The starting design is a nanobody modelled against an ASCH domain-containing protein from Microbacteriaceae, where it lies across several strands and their neighbouring loops.

Target sequence: MRVAPDYTVESFGDSPRLADALLREVTHGAKRATAELATAFHADGDQLPRIGSHWIACDGRGHPAIIMRSTELRLATFNEVDEAFAYDEGEDDRTLASWRREHRRYWERTCAARGVEWSEDDEIVLERFRVVWPPEFAD

Starting binder sequence: EVQLVESGGGLVQPGRSLTLSCAASGFTGSVLYMGWYRQAPGKQRELVAAIVGGRIYYADSVKGRFTISRDNAKNSIYLQMNSLRPEDTALYYCAALLADPNDEIYWGQGTQVTVSS

The two are predicted to dock like this:
């Protein structure tokens, strides 16, 4: 019997440049939520996050940059995401309109890279988090 | 009670080496992070080297000169500091973060490293 680690090690986004950009929103902006397709976790062999689980987020060069702890988790479809979540995700102008535009672009791209077609009915893992390390960015 | 106790600091000449040790006790969960920070007078505390989820980080100023290592059996980390320079002079702190509900970073009291001719 094998015990799974208490944390995951991953980068935001699907490219080094995007990983750096999204980390900057956490460290220097208002980003405190993140969204990812449930199927993306399965494709990577990752377990879904749990409330209280930790994520070590790496920069675009693979170096650990922050540690976060999940504080809220919800499954939703694309059209069920609301203004409050888009605001807490803290990207672009923090509106639902920009959230939908940018996440459609993102998921169309990542699903295509996996050889599948993205659907607005696909389940999304909506996660809120707090930063717990490093001390200068901790909540 | 989590405790971190640093040792190995001292006064050395430029170009020499020191090994810092940090002995940890009282851990209540998985270790997310253990590492070394330093603080020189009048400066902000800066991360020097760390083991974060099994990955190793070094600040640019110490790459190639410092090596961090971990002995899980002893709950200890070490910092081998080679080719020391006067700008490495600082109080060096061990720090740890555990995967527990406290989200607290634990700090040692620090060990002084002084590099001077």
């Amino acid at each position: 019997m094998r015990v799974a680690p208490d944390y995951t090690v991953e980068s935001f986004g699907d490219s080094p440049r995007l990983a750096d950009a999204l980390l900057r929103e956490v460290t220097h902006g208002a980003k405190r939520a993140t969204a990812e397709l449930a199927t993306a976790f399965h494709a990577d062999g990752d377990q879904l996050p749990r409330i209280g689980s930790h994520w070590i987020a790496c920069d675009g060069r693979g170096h650990p940059a922050i540690i976060m702890r999940s504080t809220e988790l919800r499954l939703a479809t694309f059209n069920e995401v609301d203004e409050a979540f888009a605001y807490d995700e803290g990207e672009d102008d923090r509106t639902l309109a920009s959230w939908r535009r940018e996440h459609r672009r993102y998921w169309e791209r990542t699903c295509a890279a996996r050889g599948v077609e993205w659907s607005e009915d696909d389940e999304i893992v909506l996660e809120r988090f707090r930063v717990v390390w490093p001390p200068e960015f901790a909540d | 009670e989590v405790q971190l106790v640093e040792s190995g600091g001292g006064l050395v000449q430029p170009g020499r080496s020191l090994t810092l040790s940090c002995a940890a006790s009282g851990f209540t969960g998985s270790v997310l992070y253990m590492g070394w920070y330093r603080q020189a007078p009048g400066k902000q505390r800066e991360l020097v080297a760390a083991i974060v989820g099994g990955r190793i980080y070094y600040a640019d100023s110490v790459k190639g000169r410092f090596t961090i290592s971990r002995d899980n059996a002893k709950n200890s980390i070490y910092l081998q500091m080679n080719s020391l320079r006067p700008e490495d002079t600082a109080l060096y702190y061990c720090a740890a973060l555990l995967a527990d509900p406290n989200d607290e970073i634990y700090w040692g009291q620090g060990t002084q490293v002084t590099v001077s001719s």

Residues are numbered sequentially along each chain, without an antibody numbering scheme. In the binder's CDR1, Ser30 hydrogen-bonds to target Asp6, Leu32 rests against target Tyr7, His54 and Ile67, and Tyr33 lies on target Trp133. The binder's framework meets that same tryptophan, Tyr37 with a hydrogen bond and Leu47 by packing. In CDR2, Val52 touches target Ile56, Pro64, Ile67 and Trp133, while Arg55 reaches the target loop around Gly62. In CDR3, Leu97 sits on target Ile67 and Val132, Asp103 forms salt bridges with target Arg69 and Arg130, and Ile105 touches target Pro135.

All structures and effects here come from computation, and none was measured by experiment. Each mutant is compared with the parent sequence, meaning the best design up to that point.

## Lysine at 55

How would binding shift if the binder took on lysine in place of Arg55?

It is predicted to stay about the same. Lysine lies against target Val9, Cys58 and Pro64 as arginine does, but gives up the hydrogen bond to the backbone of target Gly62. That bond therefore seems to add little. The parent sequence keeps Arg55.

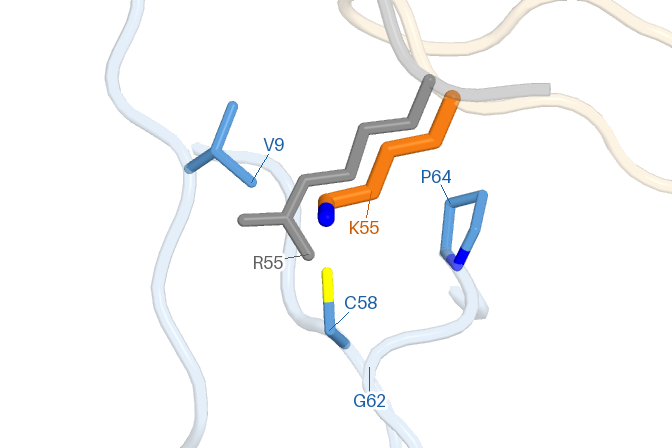
Lysine (orange) in place of binder Arg55 (gray), with target Val9, Cys58, Gly62 and Pro64 in blue. These views use one predicted model apiece and draw its polar contacts as dashes; the text follows the consensus of the predictions, so the two can differ.

## Tyrosine at 103

Would the binder bind better or worse with tyrosine in place of Asp103?

Worse, by prediction. Aspartate pairs its negative charge with target Arg69 and Arg130 and also touches target Val132. The mutant cannot be placed reliably on the target, so its contacts are unknown. A bulky, neutral ring may fit poorly where a small acid sits between arginines. Asp103 stays.

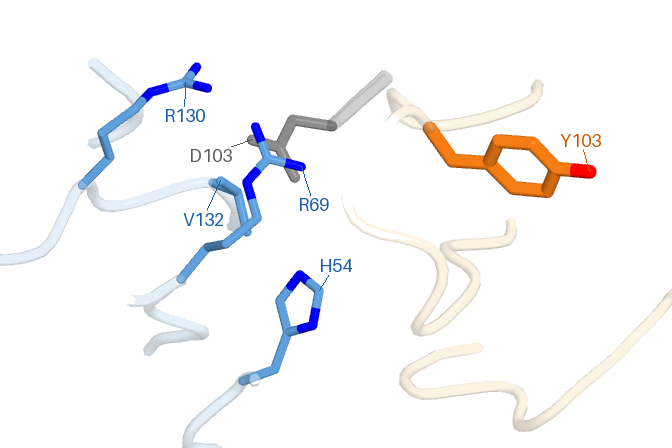
Tyrosine in place of binder Asp103, with target His54, Arg69, Arg130 and Val132.

## Tryptophan at 97

Does tryptophan in place of the binder's Leu97 help or harm binding?

It harms predicted binding. Leucine fits against the hydrophobic side chains of target Ile67 and Val132, whereas the mutant yields no trustworthy arrangement of the complex. Tryptophan is also hydrophobic, so its size and rigid shape are the likelier problem. Leu97 is retained.

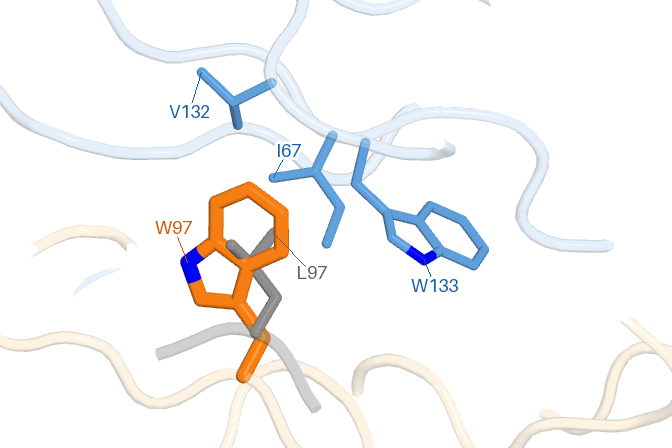
Tryptophan in place of binder Leu97, with target Ile67, Val132 and Trp133.

## Aspartate at 30

What happens to binding when the binder carries aspartate in place of Ser30?

Little change is expected. Serine hydrogen-bonds to target Asp6, and the new aspartate bonds to that residue's backbone. Elsewhere, binder Leu97 loses touch with target Val132. Either small polar side chain appears acceptable here, even one that brings a negative charge near another. The mutation is not carried forward.

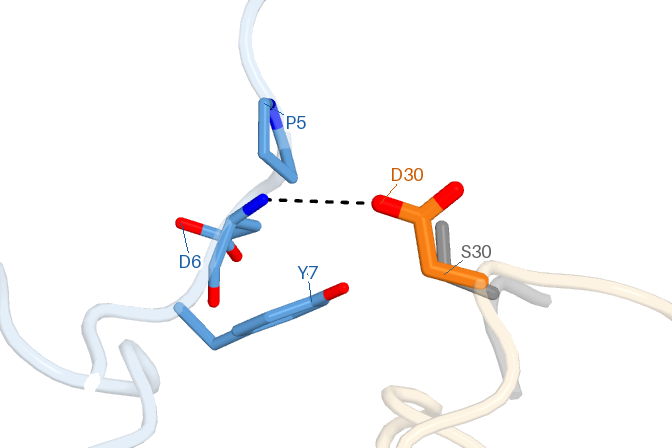
Aspartate in place of binder Ser30, with target Pro5, Asp6 and Tyr7.

## Histidine at 32

Is binding better or worse with histidine in place of the binder's Leu32?

Worse, according to the computation. Leucine nestles among target Tyr7, His54 and Ile67, and with histidine the binder's position becomes uncertain. A flat, polar ring is plausibly a poor substitute for an aliphatic side chain against this largely nonpolar patch. The parent sequence is unchanged.

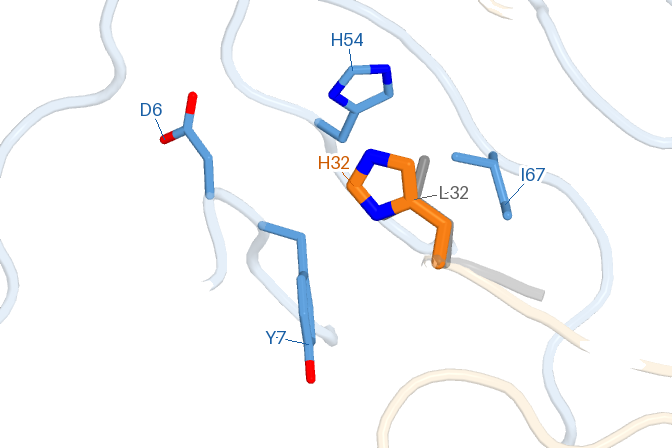
Histidine in place of binder Leu32, with target Asp6, Tyr7, His54 and Ile67.

## Lysine at 32

Is the binder helped or harmed by lysine in place of Leu32?

Harmed, with weaker binding predicted. No dependable model shows what replaces leucine's packing on target Tyr7, His54 and Ile67. Lysine has a long hydrocarbon stem, but its charged tip would probably be costly to shield from water here. Leu32 stays.

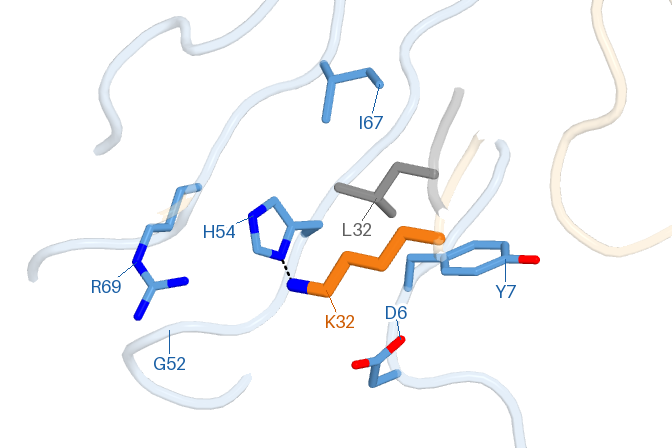
Lysine in place of binder Leu32, with target Asp6, Tyr7, Gly52, His54, Ile67 and Arg69.

## Tyrosine at 55

How would binding respond to tyrosine in place of the binder's Arg55?

Modelled binding hardly moves. Tyrosine keeps the contact with target Pro64 and trades those with target Val9, Cys58 and Gly62 for packing and a hydrogen bond with target His63. Since arginine, lysine and tyrosine fare alike, this position seems to need neither a positive charge nor one particular set of partners. Arg55 remains.

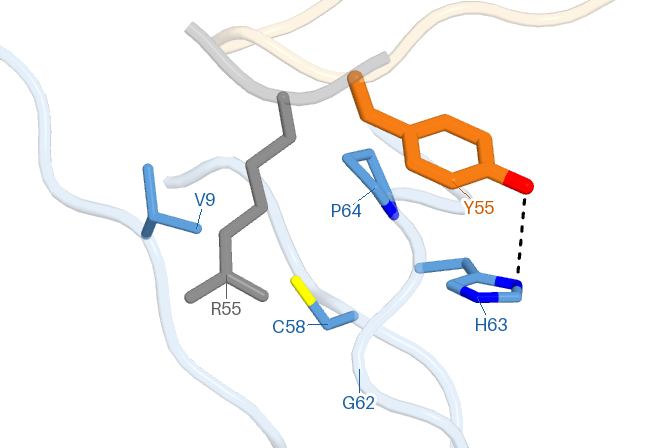
Tyrosine in place of binder Arg55, with target Val9, Cys58, Gly62, His63 and Pro64.

## Valine at 57

Would the binder do better or worse with valine in place of Tyr57?

Better, with stronger binding predicted. Tyrosine only grazes target Pro64, while valine packs against it. A compact, branched side chain may sit more snugly on the proline ring. The gain comes even though binder Arg55 loses its contacts with target Val9 and Cys58, which again suggests that those are dispensable. This mutant becomes the parent sequence.

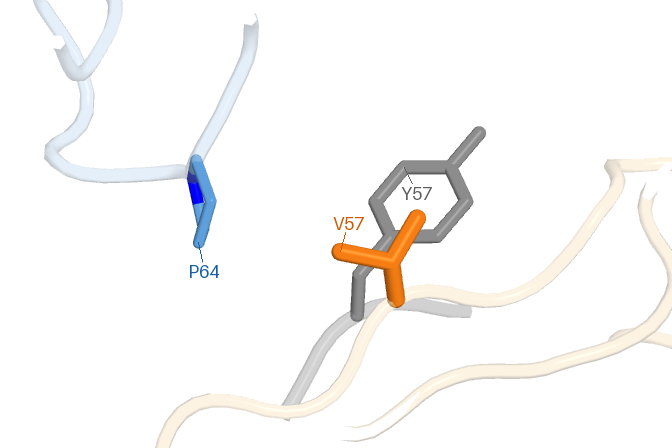
Valine in place of binder Tyr57, with target Pro64.

## Leucine at 31

Does leucine in place of the binder's Val31 help or harm?

Neither, as predicted binding is similar. Valine just brushes target Tyr7, and leucine makes no consistent contact with the target. The extra hydrophobic bulk apparently finds nothing to lie against. The parent sequence keeps Val31.

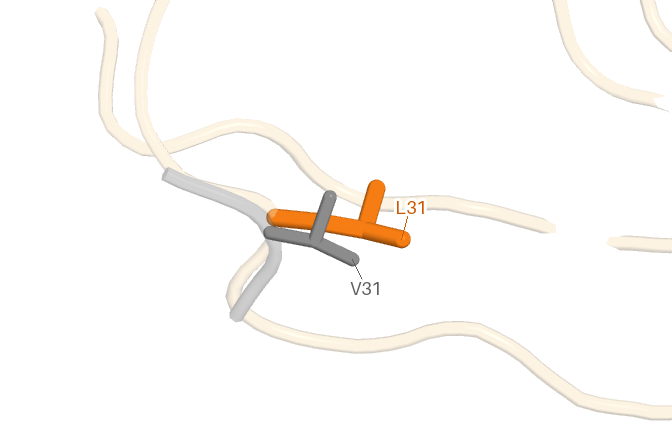
Leucine in place of binder Val31, with no target residue near enough to be drawn.

## Tyrosine at 32

How would binding shift if the binder had tyrosine in place of Leu32?

It is predicted to weaken greatly. The parent's leucine sits against target Tyr7, His54 and Ile67, but the mutant has no well-defined placement. Although the target offers aromatic neighbours, a large ring with a hydroxyl group probably cannot be accommodated among them. Like histidine and lysine, tyrosine also adds polarity to the site. The mutation is dropped.

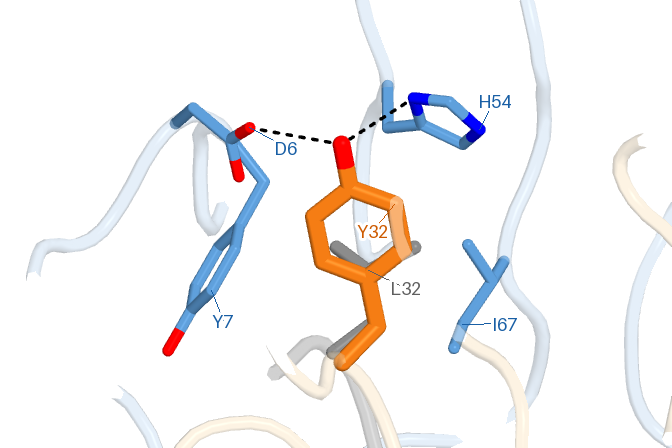
Tyrosine in place of binder Leu32, with target Asp6, Tyr7, His54 and Ile67.

## Isoleucine at 52

Does the binder bind better or worse with isoleucine in place of Val52?

Neither, since computed binding is much the same. Both side chains touch target Ile56, Pro64, Ile67 and Trp133. This hydrophobic patch seems to have room for an extra carbon without rewarding it. Val52 is retained.

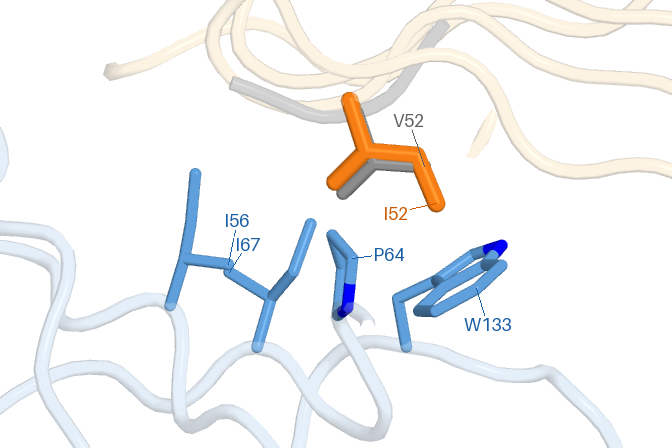
Isoleucine in place of binder Val52, with target Ile56, Pro64, Ile67 and Trp133.

## Histidine at 33

Does histidine in place of the binder's Tyr33 help or harm binding?

It helps, in the prediction. Histidine preserves tyrosine's packing on target Trp133 and adds a hydrogen bond to it. Binder Leu97 now reaches that tryptophan too, while binder Ser30 loses a packing contact with target Tyr7. The new bond could contribute, or the smaller side chain could let the binder settle more closely around Trp133. The parent sequence now carries His33 along with Val57.

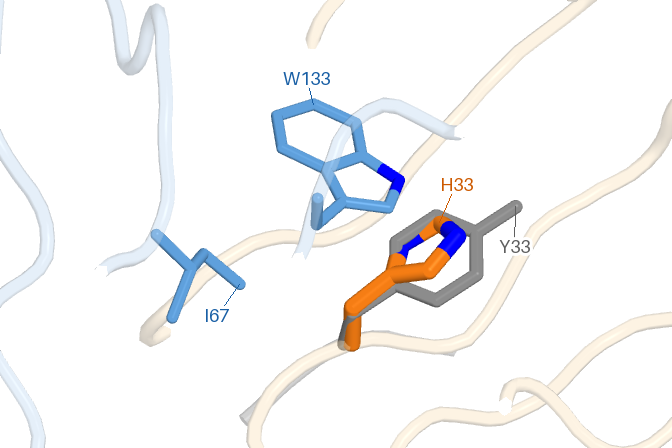
Histidine in place of binder Tyr33, with target Ile67 and Trp133.

## Methionine at 33

How would binding change with methionine in place of the binder's His33?

It is expected to strengthen. Methionine lies against target Trp133 without histidine's hydrogen bond, so that bond is evidently not required. The contacts alone do not explain the gain. One reading that fits tyrosine, histidine and methionine is that fit against the indole matters most, with a smaller ring suiting it better than a large one and a flexible, nonpolar chain better still. Met33 joins Val57 in the parent sequence.

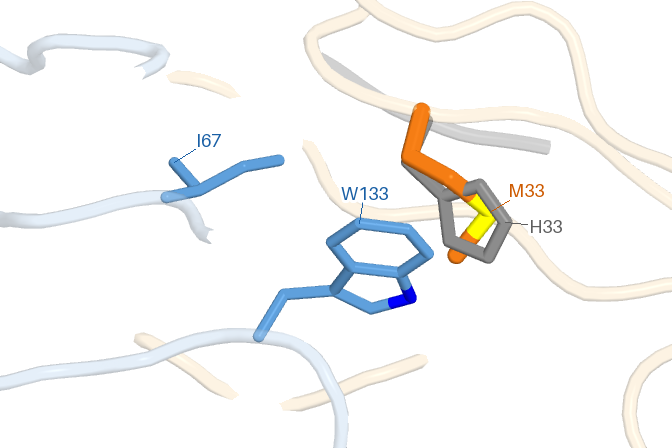
Methionine in place of binder His33, with target Ile67 and Trp133.

## Glutamate at 103

Would binding be better or worse with glutamate in place of the binder's Asp103?

Neither, as it is predicted to be similar. Aspartate forms salt bridges with target Arg69 and Arg130 and touches target Val132, yet glutamate holds no lasting contact with the target. The contacts do not account for this tolerance, and it cautions against blaming the tyrosine result on lost salt bridges alone. Keeping a negative charge nearby, or simply avoiding a bulky ring, may be enough. Asp103 stays.

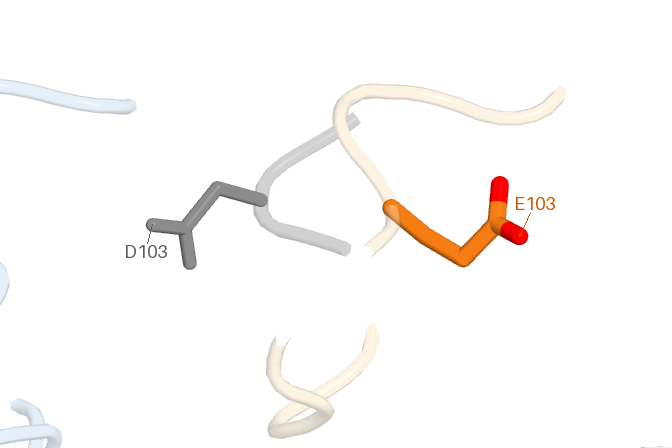
Glutamate in place of binder Asp103, with the old binder laid onto the new pose and no target residue near enough to be drawn.

## Leucine at 105

Is binding helped or harmed by leucine in place of the binder's Ile105?

Neither, as far as the model can tell. Leucine keeps isoleucine's contact with target Pro135 and also reaches target Trp133. The two isomers seem interchangeable here, and an added contact need not bring an advantage. The parent sequence keeps Ile105.

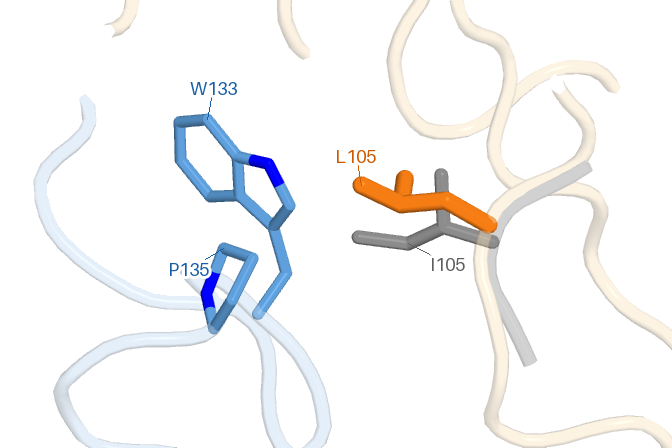
Leucine in place of binder Ile105, with target Trp133 and Pro135.

## Methionine at 32

What would methionine in place of the binder's Leu32 do to binding?

No real shift is predicted. Methionine meets target Tyr7, His54 and Ile67 just as leucine does, although binder Leu97 loses its contact with target Ile67. Set beside histidine, lysine and tyrosine, this suggests that the site accepts nonpolar, ring-free side chains of about leucine's size. Leu32 is retained.

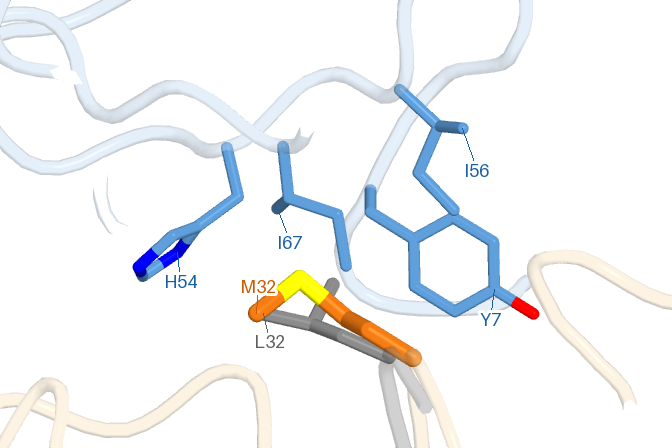
Methionine in place of binder Leu32, with target Tyr7, His54, Ile56 and Ile67.

## The resulting design

The best design of the series has methionine in place of Tyr33 and valine in place of Tyr57. Its predicted binding is far better than that of the starting design, and its interface is modelled with confidence.

Final binder sequence: EVQLVESGGGLVQPGRSLTLSCAASGFTGSVLMMGWYRQAPGKQRELVAAIVGGRIVYADSVKGRFTISRDNAKNSIYLQMNSLRPEDTALYYCAALLADPNDEIYWGQGTQVTVSS

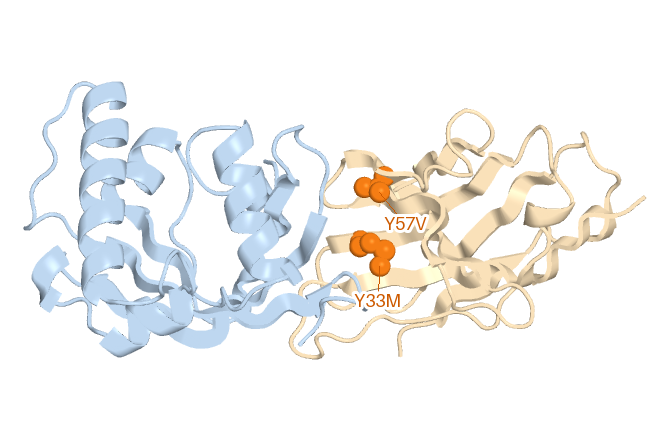
The whole final complex, with the target in pale blue, the binder in pale orange and the changed side chains, Met33 and Val57, as orange spheres.

## What this target wants

The predictions favor moderately sized hydrophobic side chains over the target surface formed by Tyr7, Ile56, Pro64, Ile67, Val132 and Trp133. Against target Trp133, binder position 33 does best with methionine, followed by histidine and then tyrosine, while binder Tyr37, which is never varied, supplies a hydrogen bond. Against target Pro64, valine is preferred to tyrosine at binder position 57. The binder's other hydrophobic contacts are served by leucine or methionine at 32, valine or isoleucine at 52, leucine at 97, and isoleucine or leucine at 105.

The polar contacts appear more forgiving. The binder fares similarly with serine or aspartate at 30, and with arginine, lysine or tyrosine at 55. Either acid is tolerated at 103, though only aspartate pairs steadily with target Arg69 and Arg130.

The predictions argue against polar or charged side chains at binder position 32, and against large aromatic rings at 32, 33, 57, 97 and 103, with tyrosine at 32 the most damaging mutation tried.